The target was a DUF2384 domain-containing protein from an unclassified Pseudomonas, possibly represented here by a single domain. Its binding site was largely helical, with nonpolar side chains bordered by charged ones and by stretches of loop. The binder was a 63-residue miniprotein of two helices joined by a loop. Nothing here was measured: every structure and every effect on binding was predicted.

Target sequence: MAIVAALAEMPRFQPPPPRDGSIWSLLGLPTDVRLLQREIEKGMNHALIERFARISHLAPAQILRSLNLSERTLARRRESGRLQREESDRLVSLLTIYDAALQLFGGNAEAASRWLNSAERALGGQTPVEYLRTELGTREVLALIHRLEHGVFM

Starting binder: SEIIKELEERFEKILYRESKKFRIKYLMNAGTDTEDLMEALKEFVKEMKKEYKKERKEVKKLL

Structure prediction before any mutation:
């Protein structure tokens, strides 16, 4: 019974998840590194922060903290229309981690957000979102996601 | 021989898919700590592999 069900359930191919389900696609951003580099250098659109907050289920205050932005500074970015280069670079780093978490949980934004906001013993009791304030912390969170995705199969 | 190899490849794809479903279900219902999730996931994988080995043995009898 179970073997017959397993064989009947497995198609000869498994289509990959649609690329339009990534955070890049949802925000209308390119995945090409050279194009992203240009966007960072130019300064990314300030509106991406609000759109990301809506899509990601992350609190706006958490996003600003990861970007080292105050609400007052964000208000100035709304007037100019664009983030500064450093702020844009940090936003791309945050988006990269969020997308990895999103894929880890099969495209479920609520599950990704819950995990990103959960205290982790592997992170000394801090949350992944808290670690995302530094480049070192970003690398540690990515390593944790990799362990979750692949560790039981190694 | 060739049937057993195909069965193993298909099982690994099923295991990967079901493990992703398990991660989401666990996070939504049981808890979010990575160490607890990893322990639960390892047990889940172990049980699936155990059941697969039983099914593989039955298939070998047919060959």
């Amino acid at each position: 019974m179970a073997i017959v069900a397993a064989l009947a359930e497995m198609p000869r191919f498994q289509p990959p998840p649609p690329r339009d389900g990534s955070i890049w696609s949802l925000l209308g951003l390119p995945t090409d590194v050279r194009l992203l580099q240009r966007e960072i250098e130019k300064g990314m659109n300030h509106a991406l922060i609000e759109r990301f907050a809506r899509i990601s289920h992350l609190a706006p205050a958490q996003i600003l903290r990861s970007l080292n932005l105050s609400e007052r500074t964000l208000a100035r970015r709304r007037e100019s229309g664009r983030l500064q280069r450093e702020e844009s670079d940090r936003l791309v780093s945050l988006l990269t981690i969020y997308d990895a978490a999103l894929q880890l949980f099969g495209g479920n934004a609520e599950a990704a957000s819950r995990w990103l906001n959960s205290a982790e013993r592997a992170l000394g009791g801090q949350t992944p979102v808290e670690y995302l304030r530094t480049e070192l912390g970003t690398r540690e969170v990515l390593a944790l996601i990799h362990r979750l995705e692949h560790g039981v199969f190694m | 021989s060739e049937i057993i190899k195909e069965l193993e490849e298909r099982f690994e794809k099923i295991l990967y898919r079901e493990s992703k479903k398990f991660r989401i279900k666990y996070l939504m219902n049981a808890g979010t700590d990575t160490e607890d999730l990893m322990e639960a996931l390892k047990e889940f994988v172990k049980e699936m592999k155990k059941e697969y080995k039983k099914e593989r043995k039955e298939v070998k009898k047919l060959l």

At the outset, the binder's first helix ran past target L7, M10, F153 and F105. Its loop met target S118, E120 and R121, and its second helix lay against target R147, L148 and V152. Each mutant was made from the best design so far, called the parent, and was compared with it.

The swap M38W replaced a second-helix methionine that rested on target R147, L148 and V152. Against the parent, the mutant tied on predicted affinity and was not kept. Tryptophan held the same partners and also reached target G151. There was evidently room for a large ring, but the added surface brought no clear gain.

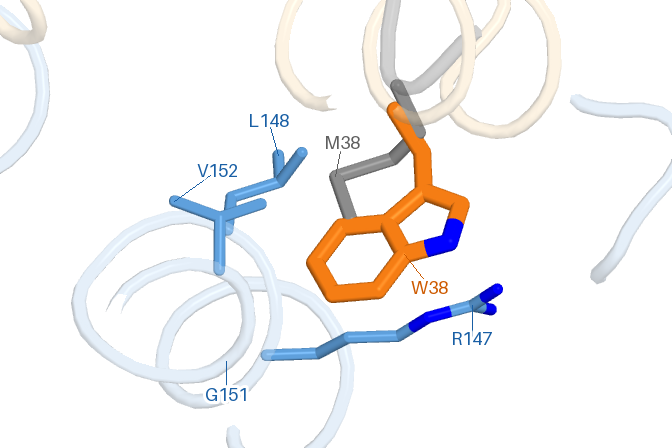
M38W beside target R147, L148, G151 and V152, with the old side chain gray, the new one orange and the target's residues blue. The close-ups each come from a single predicted structure, whose polar contacts are dashed; the text counts only contacts that most of the models share.

In the binder's loop, T32D changed a threonine that lay against target S118 and hydrogen-bonded to it. Carrying T32D, the binder was impaired in predicted binding. No reliable pose emerged, so the cause was uncertain. Aspartate lacks the hydroxyl and methyl of threonine, and its negative charge may have been unwelcome near target E120.

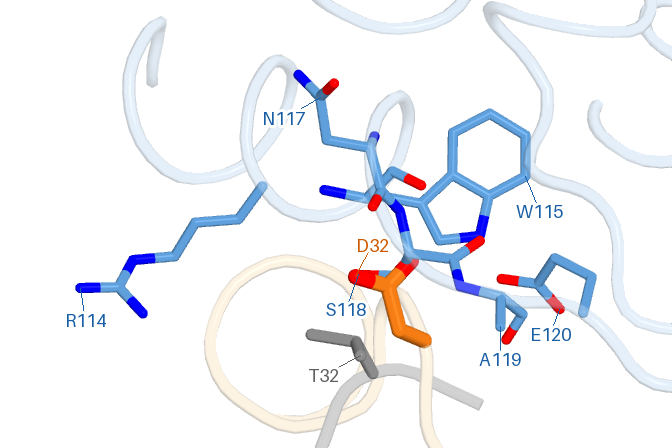
T32D laid onto the parent's pose, with target R114, W115, S118 and E120 among the residues drawn.

S19I replaced a small first-helix serine that touched target F153. Against the target, this swap made for a worse predicted binder. The mutant could not be placed with confidence. An aromatic neighbor might seem to invite a hydrophobic partner, but branched isoleucine may have needed more space than the serine had occupied.

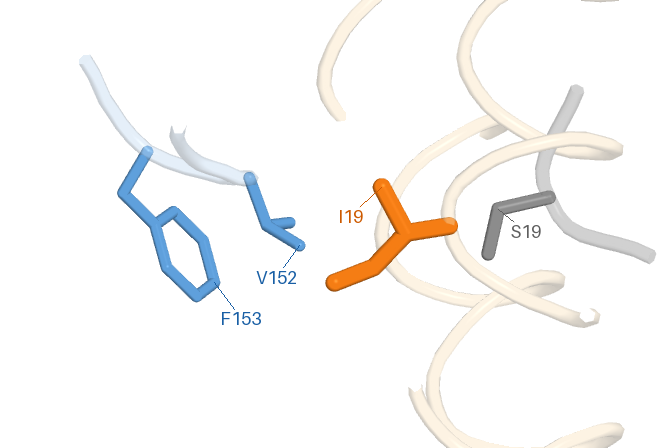
S19I beside target V152 and F153.

M38L put leucine in place of the methionine lying on target R147, L148 and V152. The mutant lost to the parent on predicted affinity, and its binding geometry was unresolved. Leucine is about as large as methionine but shorter and branched, so reach and shape may have mattered more here than hydrophobicity alone.

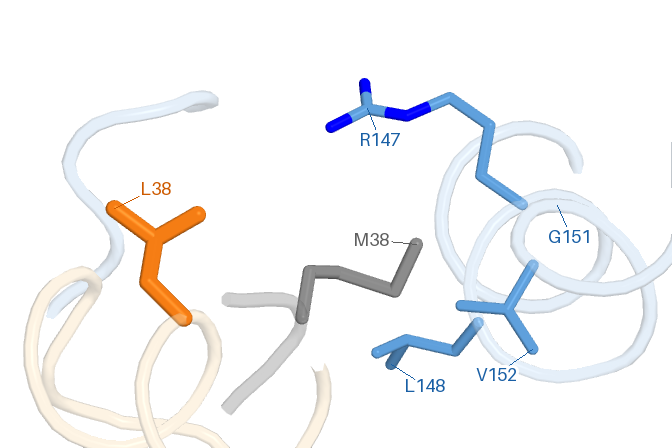
M38L laid onto the parent's pose, beside target R147, L148, G151 and V152.

E6N+I24A+M48E altered both helices. Binder I24 had leaned on target F105, while E6 and M48 had no lasting contact with the target. With these swaps, the binder was greatly improved in predicted binding and became the parent. A24 still touched F105 and added target N108, whereas N6 and E48 stayed clear. Elsewhere, binder Y16 gained a hydrogen bond to target E149, and binder K20 one to the backbone of target Q103, although binder D33 lost some packing against target R121. The smaller alanine may have let the first helix settle closer, but no single swap could be given the credit.

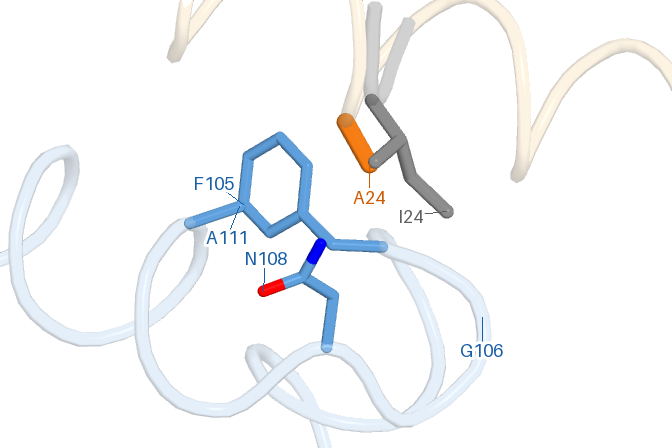
I24A beside target F105, G106, N108 and A111.

R10G removed a first-helix arginine that lay against target R12. It made for a better predicted binder and was carried forward. The glycine only grazed target M10. Since glycine offers no side chain and generally destabilizes helices, the gain probably came from what was taken away: a bulky positive group beside another positive group.

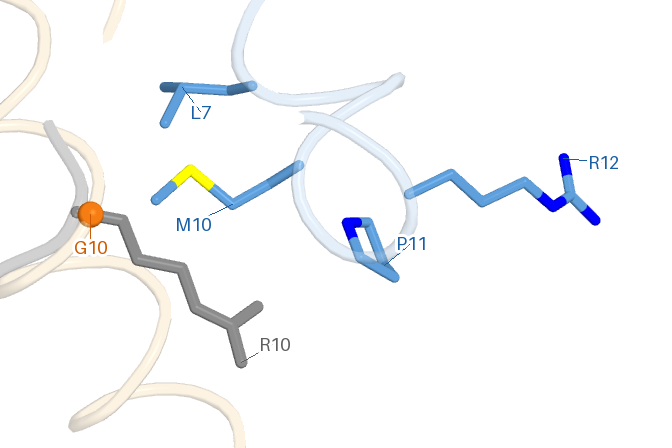
R10G beside target L7, M10, P11 and R12.

R23K changed a first-helix arginine that touched target L104, F105 and L148 and hydrogen-bonded to the backbones of L104, L148 and E149. Against the parent, the mutant tied on predicted affinity, and arginine stayed. In a shifted pose, lysine kept the packing and the bond to L104, and it formed a salt bridge with E149, as did binder K20. Lysine cannot spread hydrogen bonds as widely as arginine, but the new charge pairs may have made up the difference.

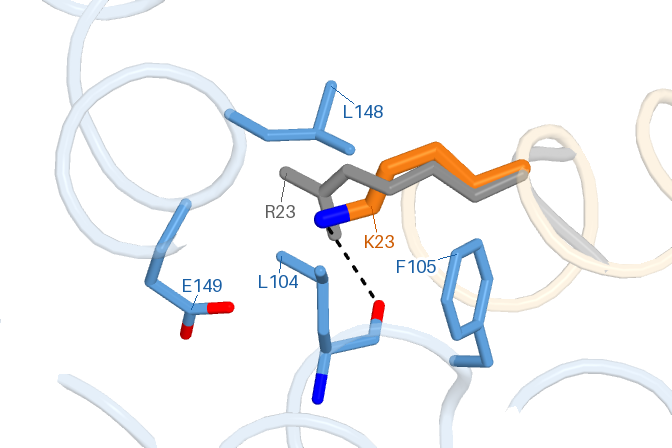
R23K with the parent laid onto the mutant's pose, beside target L104, F105, L148 and E149.

In F11L+E18K+F44L, only binder F11 had a steady partner, target I3; E18 and F44 had none. Carrying these swaps, the binder was severely impaired in predicted binding, and no dependable complex was found. Shrinking both phenylalanines could have weakened the interface or the packing between the binder's helices, and the charge reversal could also have contributed. Their effects could not be separated.

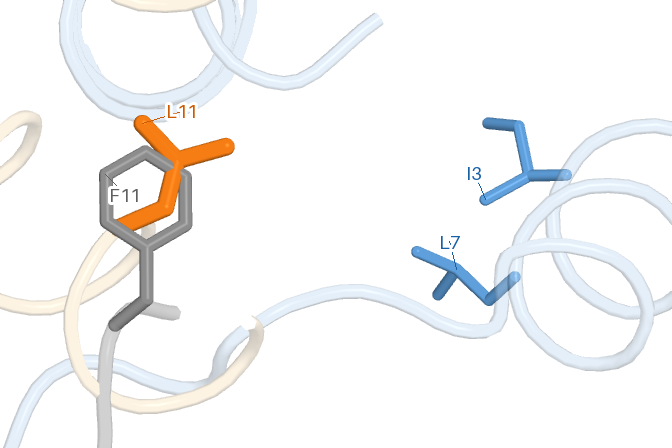
F11L beside target I3 and L7.

M38V shortened the methionine, which in this parent touched target R147 and L148. It made for a worse predicted binder. Valine reached only L148, and contacts between binder R23 and target L148 and between binder V45 and target F153 disappeared. Taken with the leucine and tryptophan mutants, this suggested that position 38 needed a side chain long enough to extend across to R147.

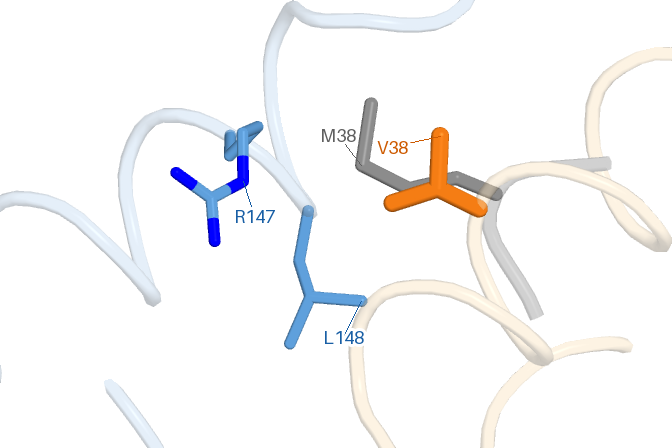
M38V beside target R147 and L148.

Near the end of the first helix, L27V changed a leucine that sat against target F105, A111 and W115, with its backbone hydrogen-bonded to target R114. The mutant won on predicted affinity and became the parent. Valine kept those nonpolar contacts and touched R114 in place of the hydrogen bond. Farther away, binder E55 gained a hydrogen bond to the backbone of target V4. A more compact side chain probably fitted this patch more comfortably while still covering it.

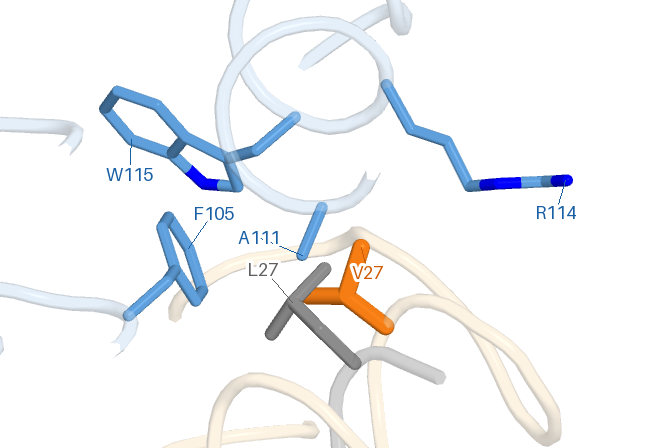
L27V beside target F105, A111, R114 and W115.

Next door, M28L replaced a methionine resting on target E110, A111 and R114. The binder was essentially unchanged in predicted binding, and the swap was not adopted. Leucine still touched E110 and A111 but met R114 through a backbone hydrogen bond, while the bond from binder E55 to target V4 lapsed. This spot seemed less particular about shape than position 38.

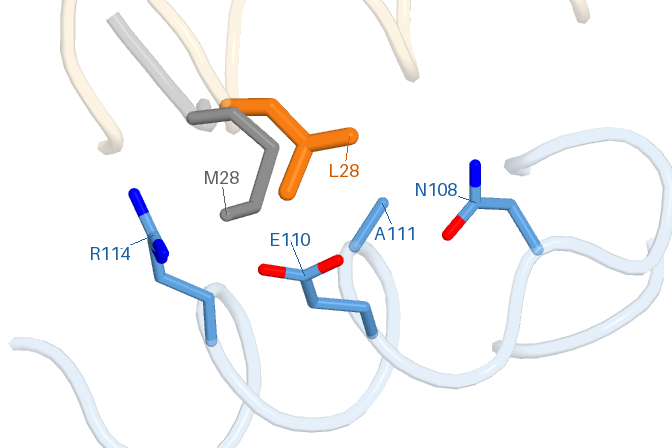
M28L beside target N108, E110, A111 and R114.

D33I replaced a loop aspartate that lay against target R121, formed a salt bridge with it and hydrogen-bonded to its backbone, all while sitting near the like charge of target E120. The swap made for a far worse predicted binder, with no trustworthy pose. Isoleucine can form neither polar link, and their loss probably outweighed any relief from repulsion by E120.

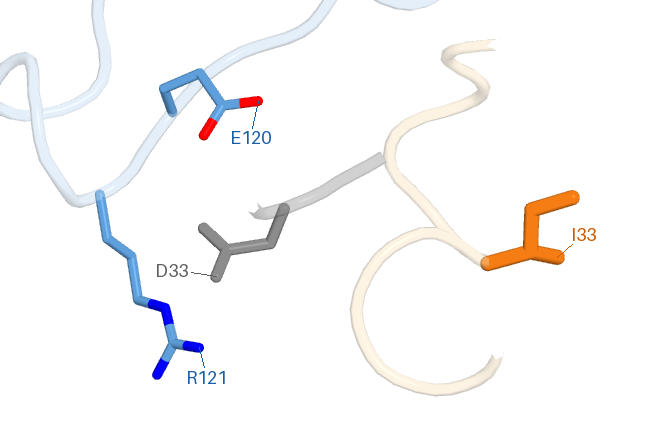
D33I laid onto the parent's pose, beside target E120 and R121.

K13Y changed a first-helix lysine that only brushed target F13. Against the parent, the mutant tied on predicted affinity and was set aside. Tyrosine made only a glancing contact with target E9. Binder R17 gained a salt bridge to that glutamate, while binder F11 and I14 lost contact with target I3 and L7, respectively. Position 13 seemed too peripheral to bury an aromatic ring usefully.

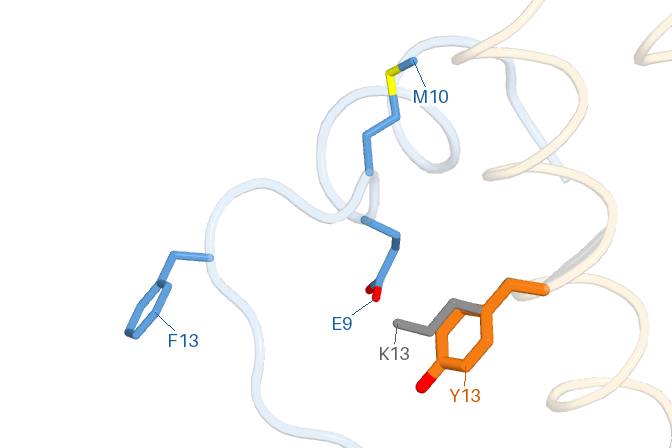
K13Y beside target E9, M10 and F13.

D33L put leucine in place of the aspartate paired with target R121. Carrying it, the binder was severely impaired in predicted binding. The pose shifted, leaving leucine against target L104 and F105, and binder F11, I14 and L15 lost their contacts with target I3, L7 and F153, respectively. New interactions, including a salt bridge from binder R23 to target E149, did not compensate. As with isoleucine, the likely cause was the loss of a polar anchor that held the loop in register.

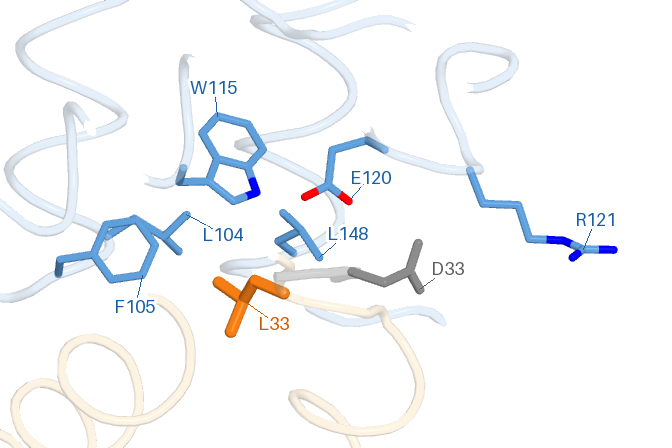
D33L with target L104, F105, W115, E120, R121 and L148.

E9H+G10N+D33E combined changes in the first helix and the loop. Binder E9 had no steady partner, G10 skimmed target L7 and M10, and D33 was paired with target R121. Together the swaps made for an essentially unchanged predicted binder and were not kept. H9 stayed clear of the target, N10 grazed L7, and E33 preserved both the salt bridge and the hydrogen bond to R121. This supported the idea that position 33 needed a carboxylate of either length, though the swaps could have offset one another.

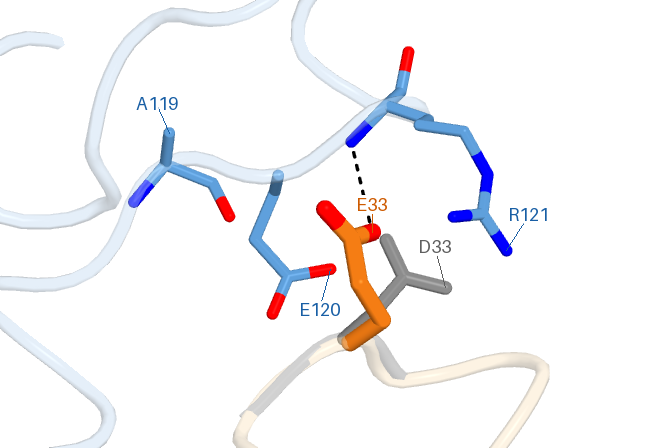
D33E beside target A119, E120 and R121.

E9D shortened the binder glutamate that had no lasting target contact. The mutant tied with the parent on predicted affinity, so the parent stood. Aspartate likewise found no partner, and binder L7 lost contact with target L7 at no apparent cost. A side chain outside the interface would be expected to tolerate such a modest change.

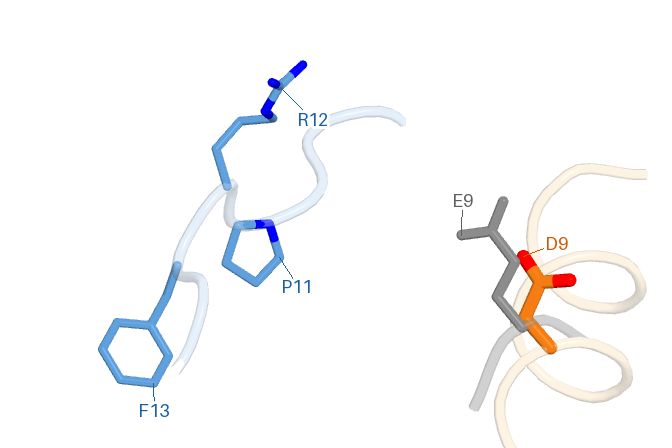
E9D with target P11, R12 and F13.

In the second helix, L37F enlarged a leucine that rested on target L148. With this swap, the binder was greatly impaired in predicted binding. Phenylalanine touched target F105 as well as L148, but binder K20, R23 and T32 lost packing against target Q103, L148 and R114, respectively, while other contacts formed. The ring may have crowded a space that leucine already filled, displacing its neighbors.

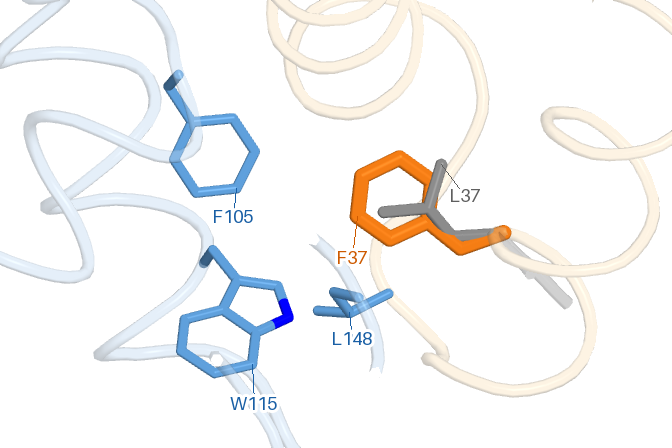
L37F beside target F105, W115 and L148.

E9V exchanged the binder's unpartnered glutamate for a small hydrophobic residue. It made for a practically unchanged predicted binder and was not retained. Valine did not engage the target either, although some packing rearranged, mostly around target I3 and L7. Position 9 appeared indifferent to both charge and shape among the residues tried.

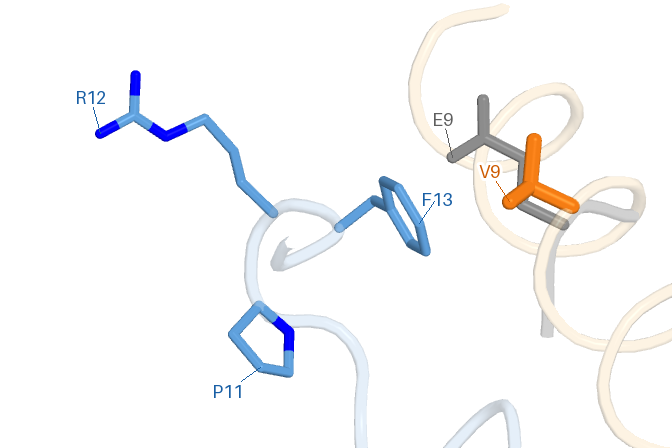
E9V with target P11, R12 and F13.

The best design was therefore the parent carrying E6N+R10G+I24A+L27V+M48E. Its predicted binding was far better than that of the starting binder, and its interface was modelled with confidence.

Final binder: SEIIKNLEEGFEKILYRESKKFRAKYVMNAGTDTEDLMEALKEFVKEEKKEYKKERKEVKKLL

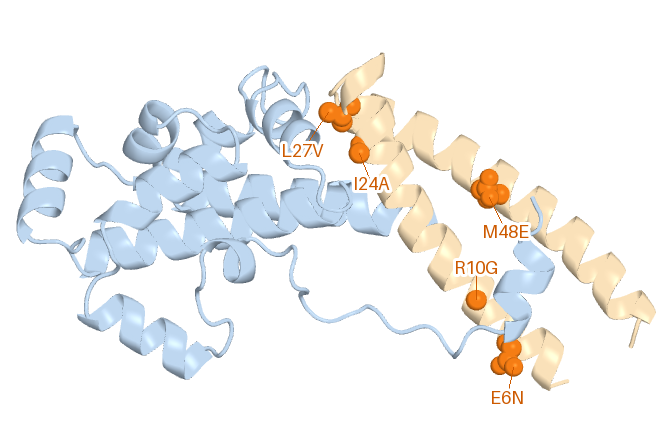
The final complex, with the target pale blue, the binder pale orange and the side chains that differ from the start as orange spheres.

Overall, the predictions favored closely fitted nonpolar side chains held in place by polar anchors. Around target F105, W115 and L148, they favored compact valine at binder position 27 and leucine at 37, with alanine at 24 supported only as part of a combined change. Position 38 called for the reach of methionine or tryptophan, and position 23 accepted either arginine or lysine. The loop did best with threonine at 32 for target S118 and an acidic residue at 33 for target R121. Binder F11 and I14 near target I3 and L7, Y16 at target E149, and T34 at target W115 and E120 also carried the modelled interface, though none was tested alone. Positions 9, 13 and 28 allowed some freedom. The choices to avoid, by these predictions, were arginine at 10 beside target R12, isoleucine at 19, aspartate at 32, a hydrophobic residue at 33, phenylalanine at 37 and shorter, branched side chains at 38.